Reshaping an antibody against a bacterial DUF1330 protein

Our target is a bacterial DUF1330 domain-containing protein, possibly one domain of it: MKGYWIAQSDVKDEAGHALYVKAAVEYLKRQGAKTLVVYRGRYEVVEGAPRSRQLVQEFPDYETALAAYHSEEYREIRKLRADTADVDLVIVEGVAPLL

Our starting antibody Fv, numbered sequentially along each chain, is: VH: EVQLVESGGGLIQPGGSLRLSCVVSGFTSTGIEMSWIRQAPGKGLEWVSVIDWKGATAYADSVKGRFTISRDSSQNTLYLQMNSLRAEDTAVYYCARIDGEDFAWGQGTLVTVSS VL: DIQMTQSPSPLSASVGDRVTITCQASQDIFFFLNWYQQKPGKAPKLLIHDANKLEAGVPSRFSGSGSGTDFTFTISSLQPEDIATYYCQQYFLYPITFGGGTKVEIK

Every structure and binding outcome here comes from a model, and none has been measured.

We begin with heavy glutamate 101 to methionine and light isoleucine 96 to glutamate, a variant predicted to bind far more weakly than the start. Heavy Glu101, in CDR-H3, forms a salt bridge with target Arg42, while light Ile96, in CDR-L3, grazes target Arg40. The variant has no reliable placement on the target, so we cannot tell which change is responsible.

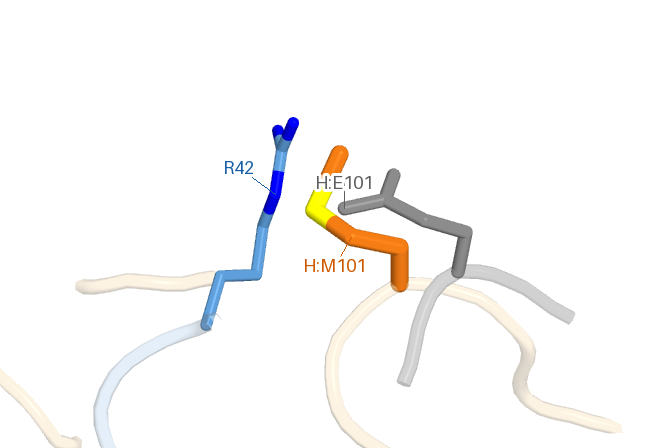
Heavy glutamate 101 to methionine, overlaid on the earlier pose near target Arg42, with the old side chain gray, the new orange and the target blue. Only one of the repeated predictions is pictured each time, with dashes for its possible hydrogen bonds; the discussion ignores those that don't recur across predictions.

For light phenylalanine 32 to tyrosine with light phenylalanine 92 to glutamine, the predicted verdict is strongly unfavorable. In CDR-L1, Tyr32 keeps its packing on target Val38 and Arg40 and adds a hydrogen bond to the Gly41 backbone. Light Gln92 keeps a backbone hydrogen bond to target Tyr39 but loses the packing against Val21, Val38 and Tyr39. That greasy patch probably suits a ring better than an amide.

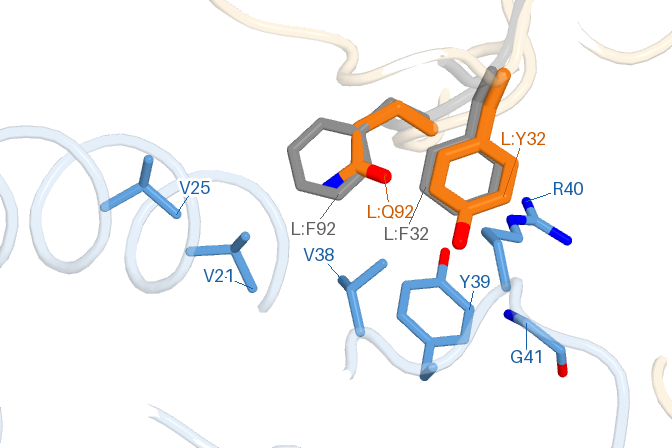
Light phenylalanine 32 to tyrosine and 92 to glutamine, near target Val21, Val38, Tyr39 and Gly41.

Heavy tryptophan 53 to histidine, in CDR-H2, is predicted to favor binding. Tryptophan only rests against target Ser52, whereas the smaller histidine also hydrogen-bonds to it, plausibly a better match for a hydroxyl. Although heavy Glu101 loses its salt bridge, this design becomes the current lead.

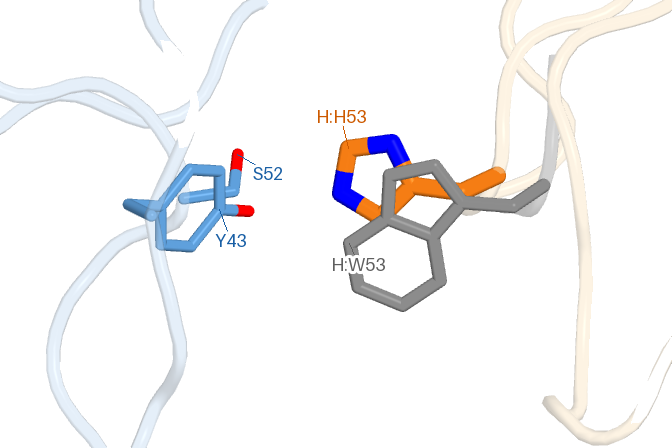
Heavy tryptophan 53 to histidine, near target Tyr43 and Ser52.

In modelled binding, light tyrosine 91 to glutamate with light tyrosine 94 to asparagine is a long step backward. Light Tyr91 lies against target Arg40 and bonds to it through the backbone, while light Tyr94 hydrogen-bonds to Arg40 and covers Glu14. With both CDR-L3 rings gone, no dependable pose emerges, so an acid near the arginine seems insufficient compensation.

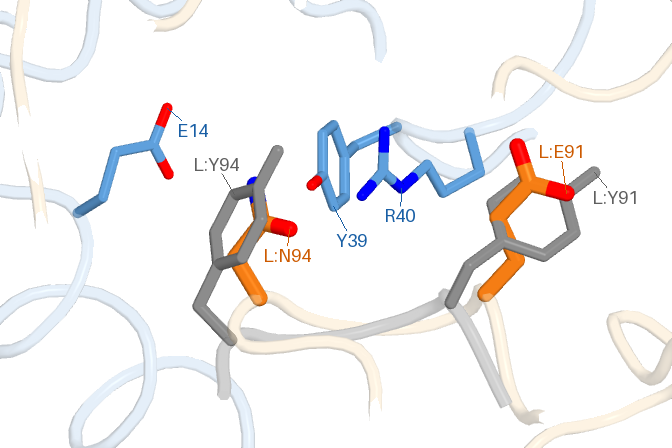
Light tyrosine 91 to glutamate and 94 to asparagine, overlaid on the earlier pose near target Glu14 and Arg40.

The design with heavy aspartate 99 to glutamine and light glutamine 27 to leucine is predicted to bind about as well as the current lead. Heavy 99 only brushes target Arg40 either way, and light Leu27 extends its contact from target Lys22 to Glu26. Light Phe92 gains contacts while heavy His53 lets go of target Ser52, perhaps an even trade. We keep neither change.

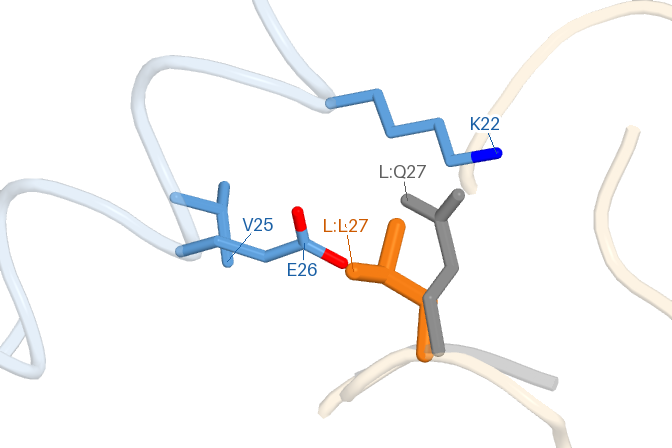
Light glutamine 27 to leucine, near target Lys22, Val25 and Glu26.

Looking at heavy glycine 100 to aspartate with light tyrosine 91 to leucine, the computed verdict is unfavorable. Like glycine, the aspartate scarcely reaches target Arg40 and Arg42. Light Leu91 preserves both the packing and the backbone bond at Arg40. Heavy His53 loses its hydrogen bond, but heavy Glu101 regains its salt bridge, so the contacts offer no clear explanation.

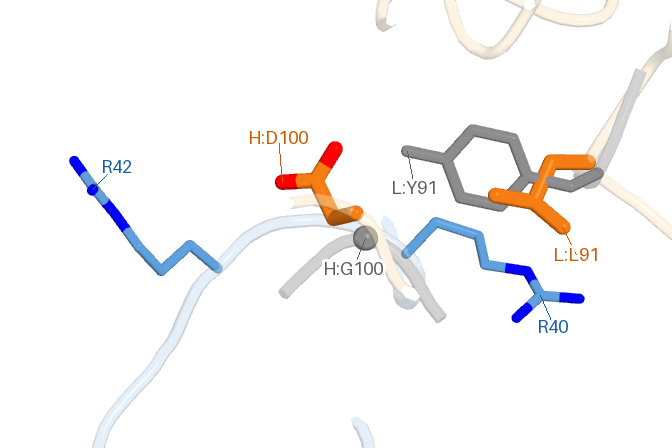
Light tyrosine 91 to leucine and heavy glycine 100 to aspartate, near target Arg40 and Arg42.

Heavy glycine 100 to glutamate with light tyrosine 91 to alanine is predicted to disfavor binding. The longer acid still makes no salt bridge, and alanine keeps the backbone bond to target Arg40 but loses the packing. Since leucine kept that packing and also fell short, the shared cause may be losing the glycine, the aromatic ring, or both.

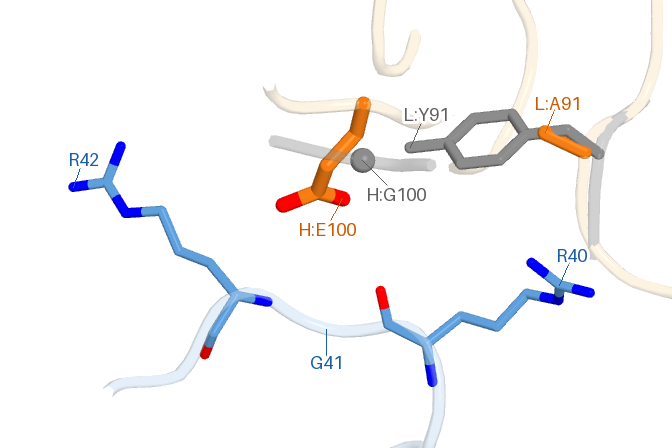
Light tyrosine 91 to alanine and heavy glycine 100 to glutamate, near target Arg40, Gly41 and Arg42.

Heavy lysine 54 to aspartate is a major setback in predicted binding. This CDR-H2 lysine forms a salt bridge with target Asp10, and the variant finds no convincing pose. Reversing the charge probably turns attraction into repulsion.

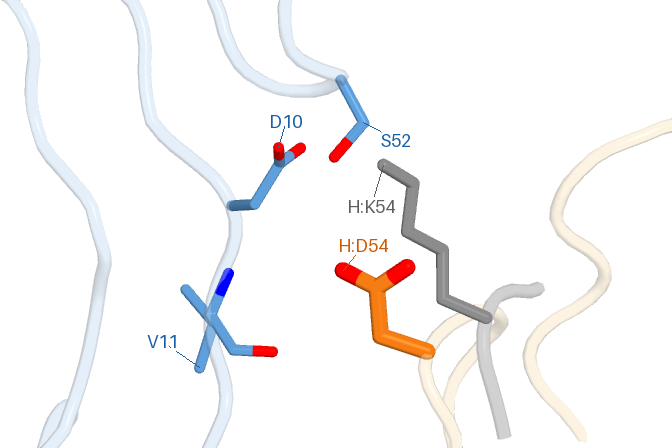
Heavy lysine 54 to aspartate, near target Asp10, Val11 and Ser52.

With heavy aspartate 52 to asparagine and heavy glutamate 101 to asparagine, the antibody is predicted to be a stronger binder. Heavy Asp52 puts a negative charge beside target Glu14, whereas neutral asparagine hydrogen-bonds to both Glu14 and the Val11 backbone. Heavy Glu101 has no steady contact in the current lead, but Asn101 lies against target Arg42 and bonds to the Tyr43 backbone. Either amide could drive the gain, which comes despite losing the heavy Lys54 salt bridge. Both carry forward.

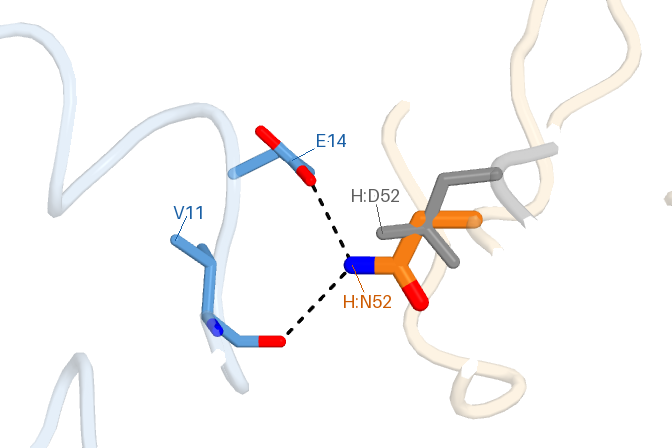
Heavy aspartate 52 to asparagine, near target Val11 and Glu14.

For heavy aspartate 99 to valine with light phenylalanine 92 to tyrosine, the modelled verdict is heavily unfavorable. Heavy Val99 moves from glancing contact to packing on target Arg40. Light Tyr92 gains backbone bonds to target Tyr39 and Arg40 but leaves Val21, perhaps because its hydroxyl fits poorly there. Heavy Ile98 and Asn101 also lose hydrogen bonds, so the cost may lie in either chain.

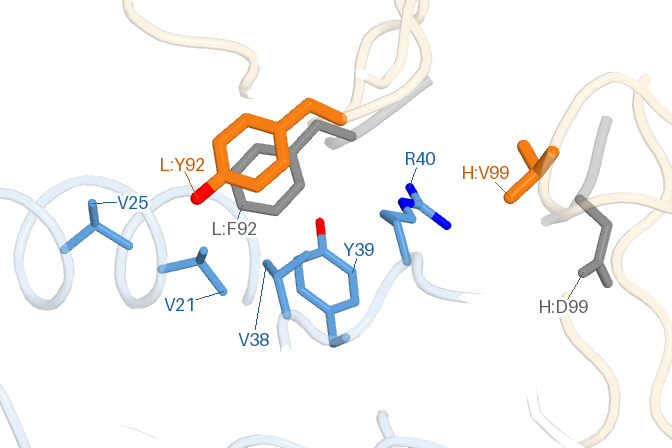
Light phenylalanine 92 to tyrosine and heavy aspartate 99 to valine, near target Val21, Val38, Tyr39 and Arg40.

Light leucine 93 to glycine is expected to work against binding. Leucine sits on Ala18 and Val21 of a target helix, and glycine holds no steady contact. Light Tyr94 gains a hydrogen bond to target Arg40, but that apparently cannot replace the hydrophobic packing.

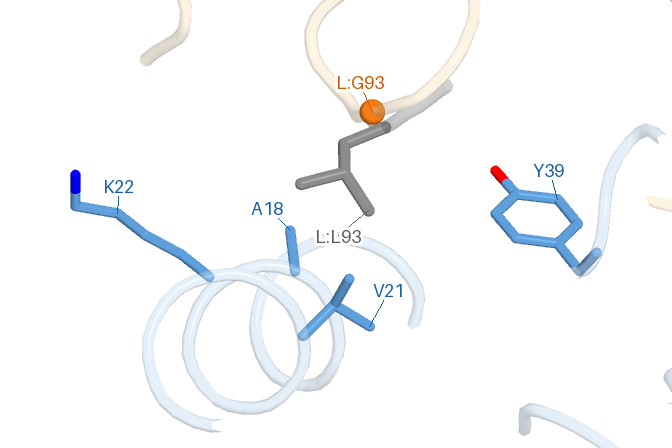
Light leucine 93 to glycine, near target Ala18 and Val21.

In predicted binding, light phenylalanine 30 to proline with light phenylalanine 32 to tyrosine falls far behind the current lead. Light Phe30 spans target Val25, Thr35 and Val38, and proline holds none of them. Light Tyr32 now keeps Val38 but drops Arg40 and Gly41. Uncovering the valines is a likely cost, though tyrosine, present in an earlier large loss too, may contribute.

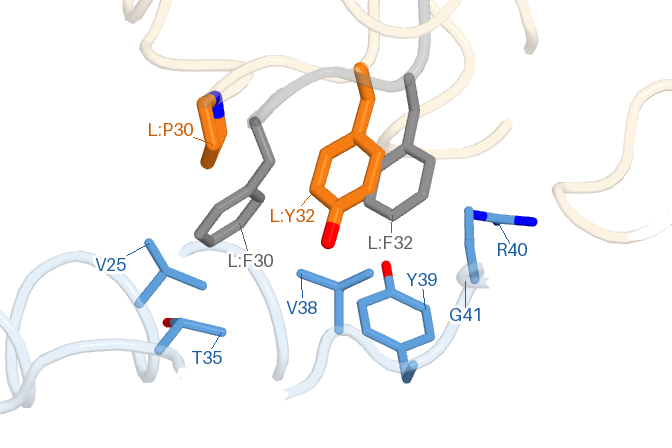
Light phenylalanine 30 to proline and 32 to tyrosine, near target Val25, Thr35, Val38 and Arg40.

The variant with heavy asparagine 52 to tyrosine and light aspartate 28 to valine is computed to be a much weaker binder. Heavy Tyr52 still bonds to target Glu14 but gives up the Val11 backbone, and neighboring heavy Lys54 and Ala56 lose packing, possibly through crowding. Light Val28 trades a salt bridge with target Lys29 for contact with Val25. Either lost polar link could matter.

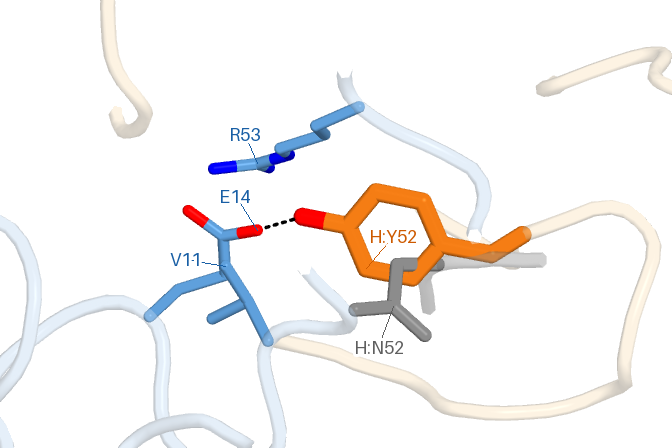
Heavy asparagine 52 to tyrosine, near target Val11, Glu14 and Arg53.

Looking at heavy alanine 56 to tyrosine with light phenylalanine 31 to asparagine, the predicted verdict is favorable. Both alanine and tyrosine touch target Lys12, but a ring offers more surface to lysine's long carbon chain, and heavy Lys54 recovers its salt bridge with target Asp10. Light 31 has no steady contact before or after. That points toward the tyrosine without isolating it, and both changes join the current lead.

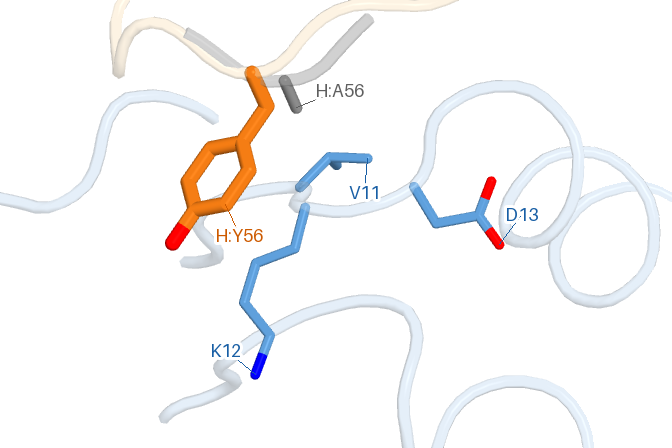
Heavy alanine 56 to tyrosine, near target Val11, Lys12 and Asp13.

Light phenylalanine 30 to valine with light phenylalanine 92 to methionine is predicted to disfavor binding sharply. The rings cover target Val21, Val25, Thr35, Val38 and Tyr39 between them. Light Val30 only skims target Val38, and light Met92 skims Val21, Tyr39 and Arg40. Both replacements are hydrophobic, suggesting that size and shape matter too.

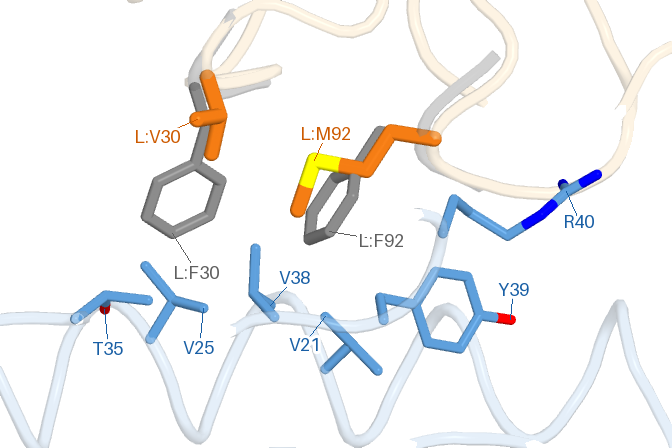
Light phenylalanine 30 to valine and 92 to methionine, near target Val21, Val25, Thr35, Val38 and Tyr39.

Our best design therefore carries heavy Asn52, His53, Tyr56 and Asn101 with light Asn31. It has a confidently modelled interface and is predicted to bind far better than the start.

Its sequence is: VH: EVQLVESGGGLIQPGGSLRLSCVVSGFTSTGIEMSWIRQAPGKGLEWVSVINHKGYTAYADSVKGRFTISRDSSQNTLYLQMNSLRAEDTAVYYCARIDGNDFAWGQGTLVTVSS VL: DIQMTQSPSPLSASVGDRVTITCQASQDIFNFLNWYQQKPGKAPKLLIHDANKLEAGVPSRFSGSGSGTDFTFTISSLQPEDIATYYCQQYFLYPITFGGGTKVEIK

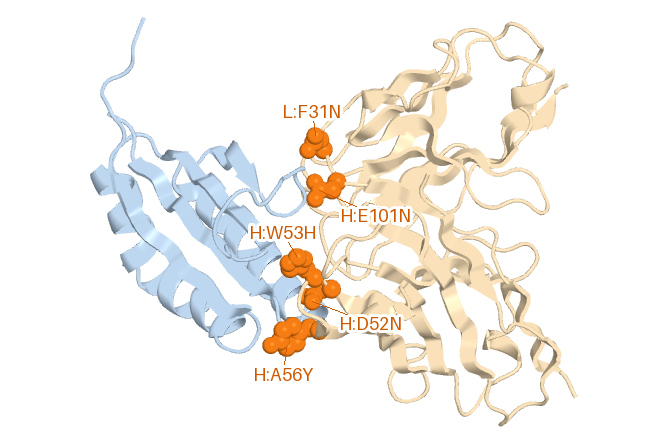
The whole final complex, target pale blue and antibody pale orange, with changed side chains as orange spheres.

So what does this target want? The predictions favor hydrophobic cover from the light chain: phenylalanines at 30, 32 and 92 around target Val21, Val25 and Val38, and leucine at 93 against Ala18 and Val21. They also favor keeping light Tyr91 and heavy Gly100 beside target Arg40, light Tyr94 on Glu14, and light Asp28 opposite Lys29.

From the heavy chain, they favor well-matched polar partners: asparagine at 52 for target Val11 and Glu14, histidine at 53 for Ser52, lysine at 54 for Asp10, tyrosine at 56 along Lys12, and asparagine at 101 for Arg42 and Tyr43.

They argue against acids facing target Asp10 or Glu14, against shrinking the light chain's contacting rings or making them more polar, and against assuming that an acid near an arginine will pair with it. Only the preferences at heavy 53, heavy 54 and light 93 rest on single changes, so hold the others more loosely.